The target was a lipocalin/cytosolic fatty-acid binding domain-containing protein from Annelida.

Target sequence: FAKTLGVPWLVRKLASKSYPTLEITQNGDEFSSKLVSLMHTFDVKFTVGTEFEERQPNGVVMKIMPRWEGDKLVMDYRPKNPGEAKDQTMIREMVDDELVLTAIVDNIVSKRFFKRLE

Starting minibinder: QKENEILKYSQEKIIIIIKLGNKIIIVIFDADSDDFADKAAKTYESLLEQGYEEEAEIFLYLFFYF

Predicted starting complex, target first:
């Protein structure tokens, strides 16, 4: 990934200063979610409890199962082809009017804090 | 969350927690910080120098794609 493209490319990409943005529409358990990240735009529709598939920017297809844990939307990712990628957990929750997106892969956790626009 | 309404959000902060055996590295990024790119690159390079190649790649994946 970074090894293939080199550190200078990494620095230039990060210097773009693009803020990730997230648009969400919810009707019960039916979601439409558009996440614009630094490398990729995830534009998906899903229903909680129904597995769906998504191709990641690295070309790997992930099977994703959305589920509720209390008030948290938890999405379990696993590669469609075993061994092509690590399993991953994505958690979306509201904390004090902020949307917090938590991503967990192995021993690394990222928490992204999103402020409501307008 | 409200039904039938498009809710728009903009990211303002990332906290990445890296557990490496008996130590924990916590890196905080404010999205409008002038040192954002340099800090991320230094974190990646530091993980590589310490021999944590897999963790370095996961760090970038989580940072760039989400």
């Amino acid at each position: 990934f970074a090894k293939t493209l080199g550190v200078p490319w990494l620095v230039r990409k990060l210097a773009s200063k693009s803020y990730p943005t997230l648009e969400i529409t919810q009707n019960g358990d039916e979601f439409s979610s558009k996440l614009v990240s630094l490398m990729h735009t995830f534009d998906v529709k899903f229903t909680v409890g129904t597995e769906f598939e998504e191709r990641q920017p690295n070309g790997v297809v992930m099977k994703i199962m959305p589920r509720w844990e209390g008030d948290k939307l938890v999405m379990d990712y696993r590669p469609k082809n075993p061994g092509e990628a690590k399993d991953q957990t994505m958690i979306r929750e509201m904390v004090d009017d902020e949307l917090v997106l938590t991503a967990i892969v192995d021993n690394i956790v990222s928490k992204r804090f999103f402020k409501r626009l307008e | 969350q409200k039904e039938n309404e498009i809710l728009k959000y903009s990211q303002e902060k990332i906290i990445i927690i890296i557990k490496l055996g008996n130590k924990i590295i916590i890196v905080i990024f404010d999205a409008d910080s002038d040192d954002f790119a340099d800090k991320a690159a230094k974190t990646y390079e530091s993980l590589l120098e310490q021999g944590y190649e897999e963790e370095a790649e996961i760090f970038l994946y989580l940072f760039f794609y989400f």

Every structure and outcome here was computed, and none was confirmed by experiment.

## Trial 1: Loop and first strand

E3L/S10E scored above the starting design and became the parent sequence. On the binder's first strand, E10 kept serine's backbone hydrogen bond to target K115 and its packing on L117, while the longer side chain also reached Y19. Binder L3, in a loop, only grazed the target, as glutamate had. The added reach may have helped, though the swaps were not separated.

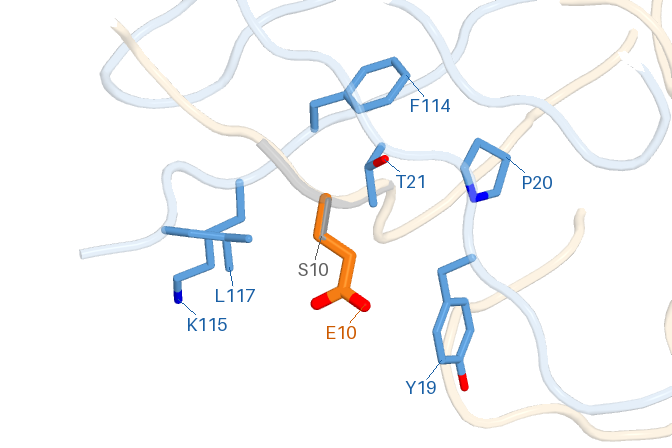
S10E near target Y19, K115 and L117, with the old side chain gray, the new one orange and target residues blue. Only one of the repeated predictions is pictured each time, with dashes for its possible hydrogen bonds; the text counts only contacts that most of the models share.

## Trial 2: Rings and a lysine

Y9H/K13L/F63Y was predicted to diminish binding, so the parent sequence stayed. Binder H9 and L13 retained their predecessors' contacts, although histidine offered less surface to target L99 and F114. In the second helix, Y63 lost its packing on target L38, and neighboring F64 lost backbone hydrogen bonds. No single cause stood out.

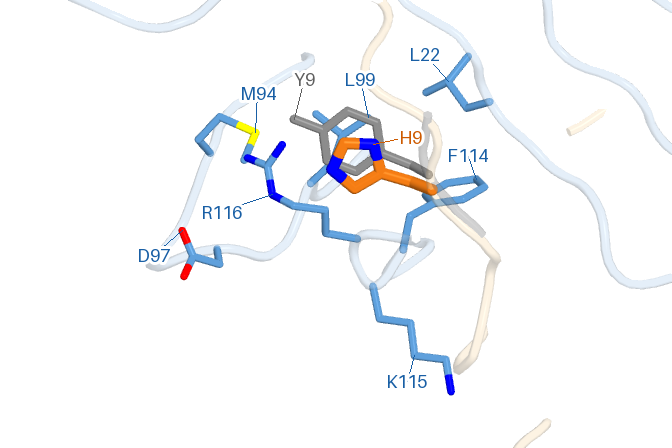
Y9H among target L22, L99, F114, K115 and R116.

## Trial 3: The second helix

E55I/F64Y scored below the parent sequence. Binder I55 still lay against target I108. Y64 kept its packing on target M39 but lost L38 and the hydrogen bonds to S37 and M39. The added hydroxyl may have suited this greasy patch poorly.

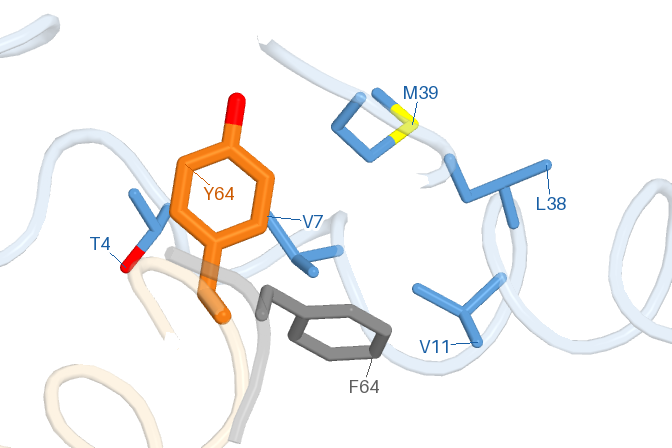
F64Y beside target V11, L38 and M39.

## Trial 4: Isoleucine and glutamate

With I18Y/E54V, the design scored far below the parent sequence, and its placement on the target became uncertain. Binder I18 had packed on target I108, and E54 had formed a salt bridge with K86. Without a reliable structure, neither could be blamed.

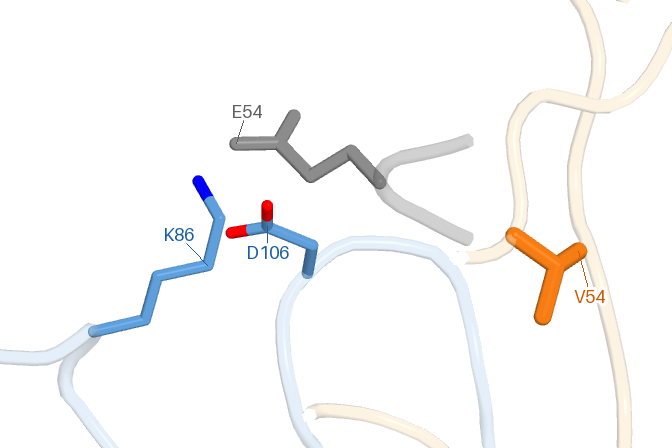
E54V near target K86 and D106, with the variant laid onto the earlier design's pose.

## Trial 5: Peripheral positions

Q1E/F59L was predicted to diminish binding sharply. The binder's first residue lost a glancing contact with target Q26, while L59 skimmed I108 as phenylalanine had. Binder F64 lost its backbone bond to target M39, but these small changes hardly explained so large a drop.

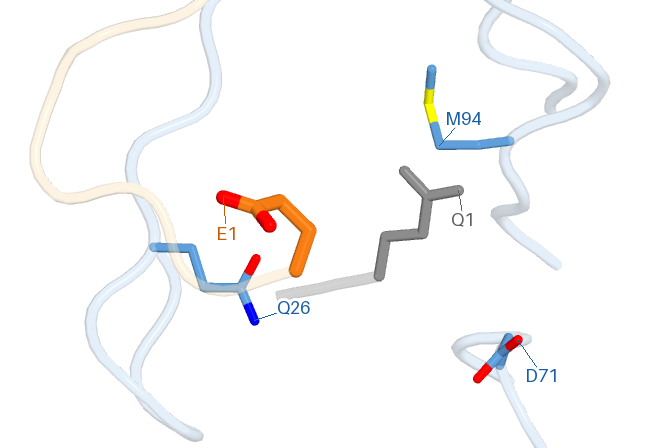
Q1E with target Q26, D71 and M94.

## Trial 6: Strand and both helices

E10V/A41Q/I58R scored below the parent sequence. Binder V10 traded target Y19 for packing on T21 and K115, and Q41 gained V7 and V11. R58 still touched target V105 and I108 but brought a positive charge near K86, whose salt bridge to binder E54 disappeared. Repulsion plausibly contributed.

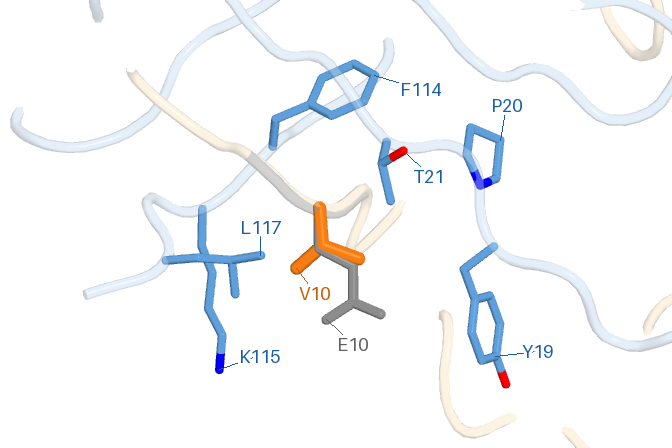
E10V near target Y19, T21, K115 and L117.

## Trial 7: Proline, tyrosine and leucine

K8P/K13Y/F64L scored about level with the parent sequence and was not kept. Binder P8 lost its packing on target E23, and Y13 held F113 as lysine had. L64 reached the target's hydrophobic F1, L10 and L14, while binder Y61 lost its hydrogen bonds to Q56 and Q88. Gains and losses may have cancelled.

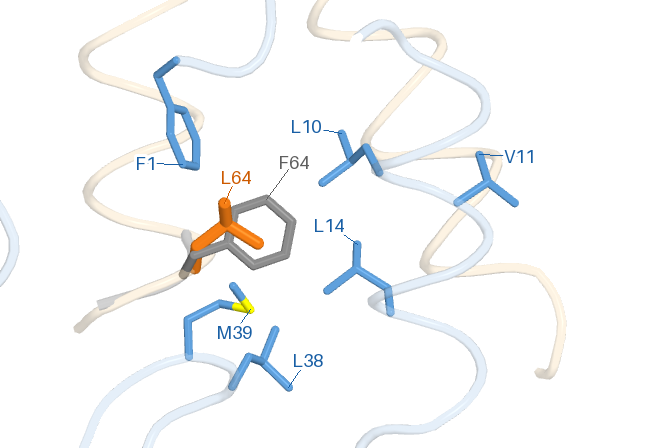
F64L among target F1, L10, L14, L38 and M39.

## Trial 8: Larger rings

L3H/I17F/L62W scored far below the parent sequence. Binder H3 remained peripheral, and F17 added packing on target V109. W62 left target I108 and S110 for A103 and V105, while binder Y61 lost Q88 and E5 lost its salt bridge to R116. Tryptophan's bulk may have displaced the helix.

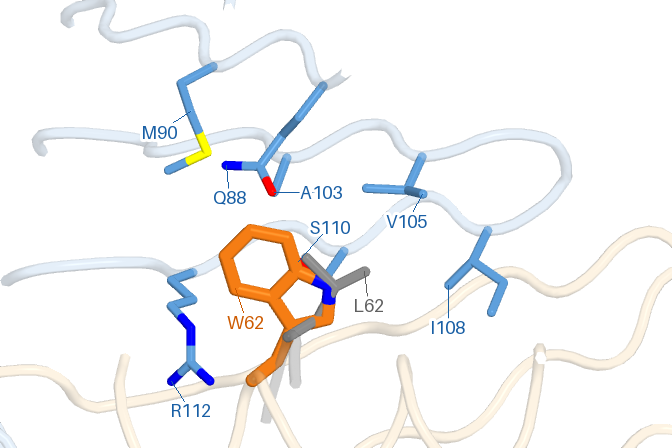
L62W among target A103, V105, I108, S110 and R112.

## Trial 9: Helix side chains

Predicted binding was essentially unchanged by F36I/E54Q/F63Y, and the parent sequence stayed. Binder I36 made only marginal contact, Q54 gave up the salt bridge to target K86, and Y63 and F64 lost the same contacts as in trial 2. These interactions therefore seemed dispensable, though new packing by binder E10 and A37 may have compensated.

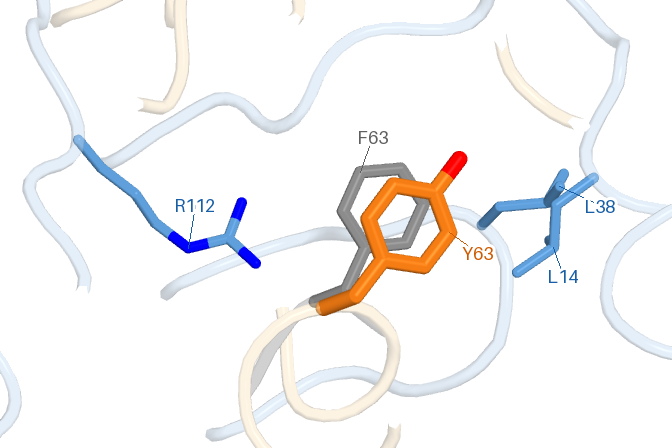
F63Y near target L14, L38 and R112.

## Trial 10: Removing charges

K13L/K19A/D32N was predicted to diminish binding. Binder L13 and A19 preserved the backbone bonds to target F113 and N107, and N32 still brushed Y19. The contacts offered no explanation, although K13L had also been part of the decline in trial 2.

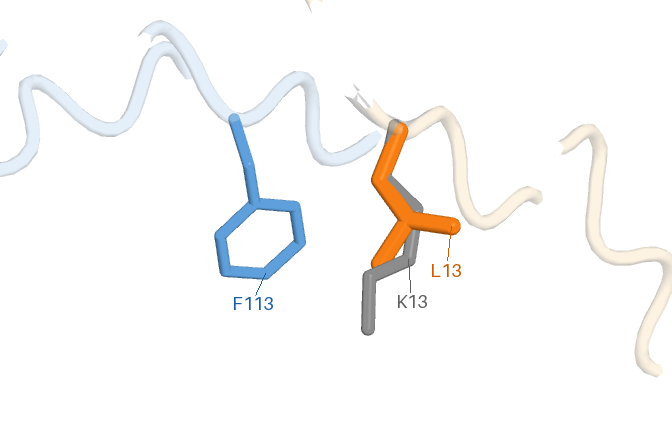
K13L beside target F113.

## Trial 11: Around the target's R112

Q11A/L62M scored below the parent sequence. Binder A11 kept its packing but could not form glutamine's hydrogen bond to target R112. M62 spread onto target A103 and V105, yet lost its backbone bond to that same arginine. Wider packing apparently did not repay the lost polar contacts.

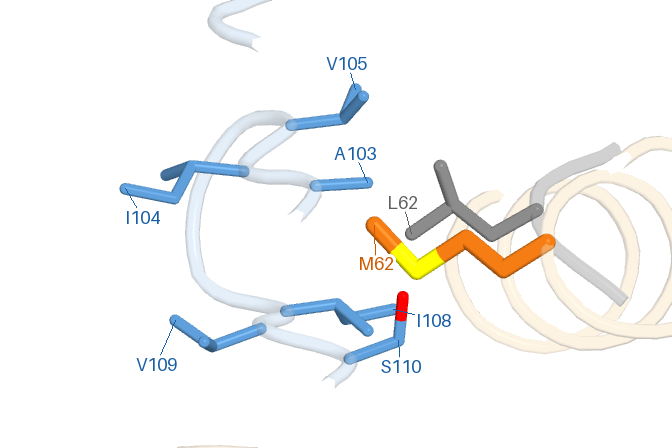
L62M among target A103, V105, I108 and S110.

## Trial 12: Loop and first helix

A31L/D38Y scored much like the parent sequence and was set aside. Binder L31 still packed on target Y19, whose hydrogen bond passed from the backbone of residue 31 to binder D32. Position 38 had no lasting contact before or after.

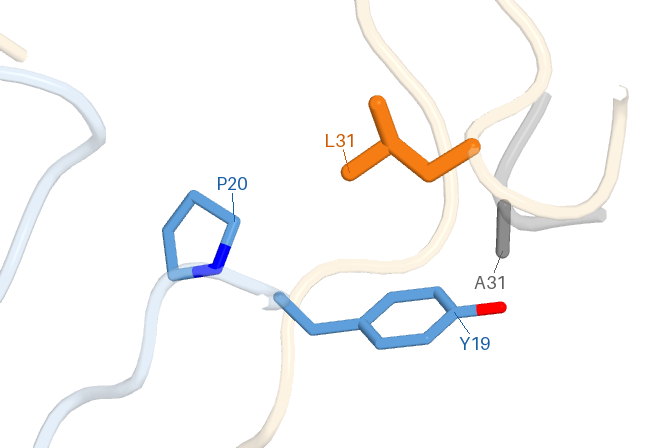
A31L beside target Y19 and P20.

## Trial 13: Both ends

L3F/F66N made no clear difference to predicted binding and was not carried forward. Binder F3 made no stable contact. At the binder's tail, N66 replaced packing on target Q88 with a hydrogen bond and kept M90 and R112, suggesting that this spot accepted a polar group.

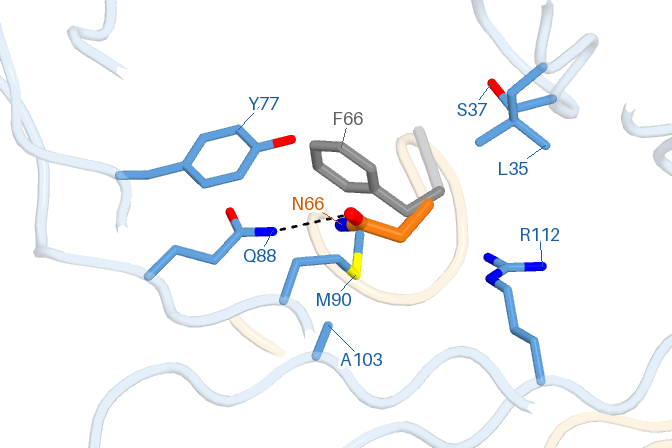
F66N near target Q88, M90 and R112.

## Trial 14: Adding positive charges

I6V/I16K/D38R scored far below the parent sequence. Binder V6 stayed at the margin, and R38 had no stable partner. K16 gained a hydrogen bond to target S110 but placed a positive charge near R112, where isoleucine had been neutral. That repulsion was the likeliest culprit.

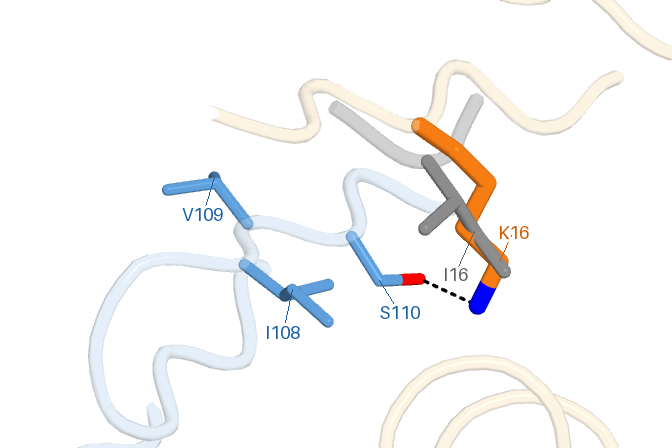
I16K beside target I108, V109 and S110.

## Trial 15: Hydrophobic exchanges

L3F/I6V/L20I scored on a par with the parent sequence, which stayed. These binder positions only skirted the target, near N27, E23 to T25, and N107 respectively. The tolerance of I6V here pointed toward the other swaps in trial 14.

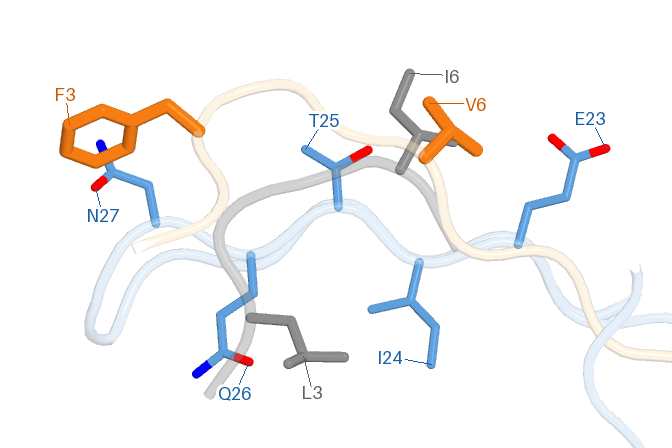
I6V and L3F along target E23 to N27.

## Trial 16: Mid-strand neighbors

Q11Y/E12I/E45R was predicted to diminish binding. Binder I12 removed a negative charge near target E98 and packed more widely, while R45 stayed clear of the target. Y11 gained target Y19 but lost R112. As with alanine in trial 11, the missing hydrogen bond to that arginine may have mattered.

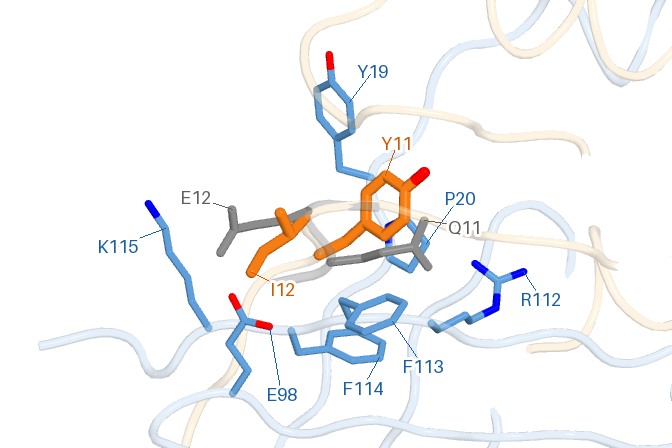
Q11Y and E12I near target Y19, P20, E98, R112 and F113.

## Trial 17: Strand and tail

E12R/I17T/Y65Q was predicted to boost binding and became the parent sequence. Binder R12 turned a like-charge pairing with target E98 into a salt bridge, and T17 kept the backbone bond to V109. Residue 65 left target F1, M39 and P57 for Q88, M90 and a backbone bond to R112. The charge reversal was an appealing explanation, but it was not tested alone.

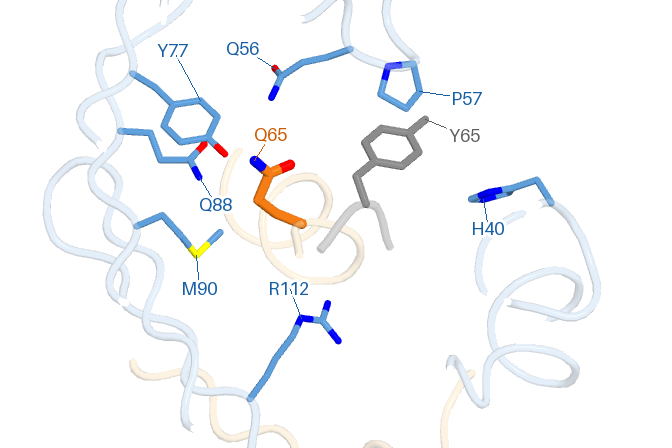
Y65Q near target P57, Q88, M90 and R112.

## Trial 18: Strand and helix end

I14Q/F64L scored above the new parent sequence and was kept. Binder Q14 preserved the packing on target R112 and added a hydrogen bond to S110, which isoleucine's side chain could not make. Residue 64 moved from target V11 and L14 to K13. Because F64L had been part of a level result in trial 7, Q14 was a plausible contributor, though the backgrounds differed.

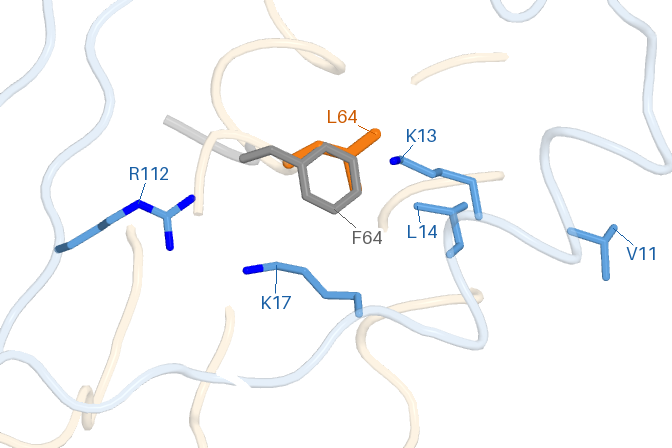
F64L near target V11, K13 and L14.

## The design and its target

The best design carried E3L/S10E/E12R/I14Q/I17T/F64L/Y65Q and scored far above the start, with a confidently predicted interface.

Final sequence: QKLNEILKYEQRKQIITIKLGNKIIIVIFDADSDDFADKAAKTYESLLEQGYEEEAEIFLYLFLQF

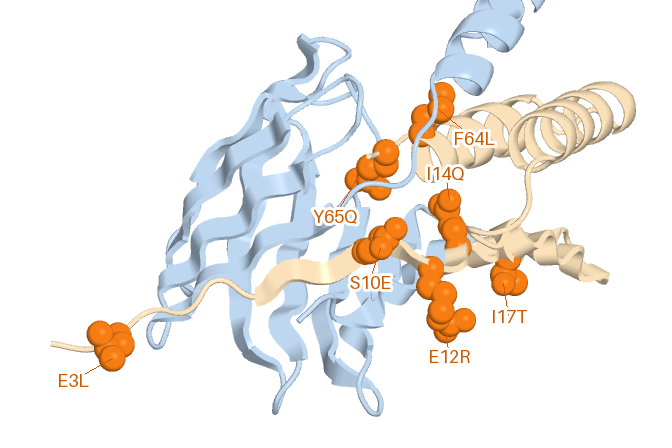
The final complex, with the target pale blue, the binder pale orange and side chains that differ from the start as orange spheres.

The predictions favored a long binder strand, residues 7 to 19, paired through its backbone with target P20 to I24 and N107 to L117. Along it, they favored tyrosine at 9 against target L99 and F114, glutamate at 10, and arginine at 12 opposite E98. Glutamines at 11 and 14 supplied hydrogen bonds to target R112 and S110, while isoleucines at 16 and 18 covered S110 and I108.

On the second helix, the favored designs placed medium-sized hydrophobic residues at 58 and 62 against target I108, and Y61 within hydrogen-bonding reach of Q56 and Q88. The best design ended with leucine at 64 against target K13, glutamine at 65 bonding to Q88, and F66 among L35, L101 and F114.

The predictions disfavored designs with positive charge at binder 16 or 58, near the target's R112 and K86, as well as those that replaced Q11 or L62 or put tyrosine at 64. Since the swaps always came in groups, each of these preferences remained an inference.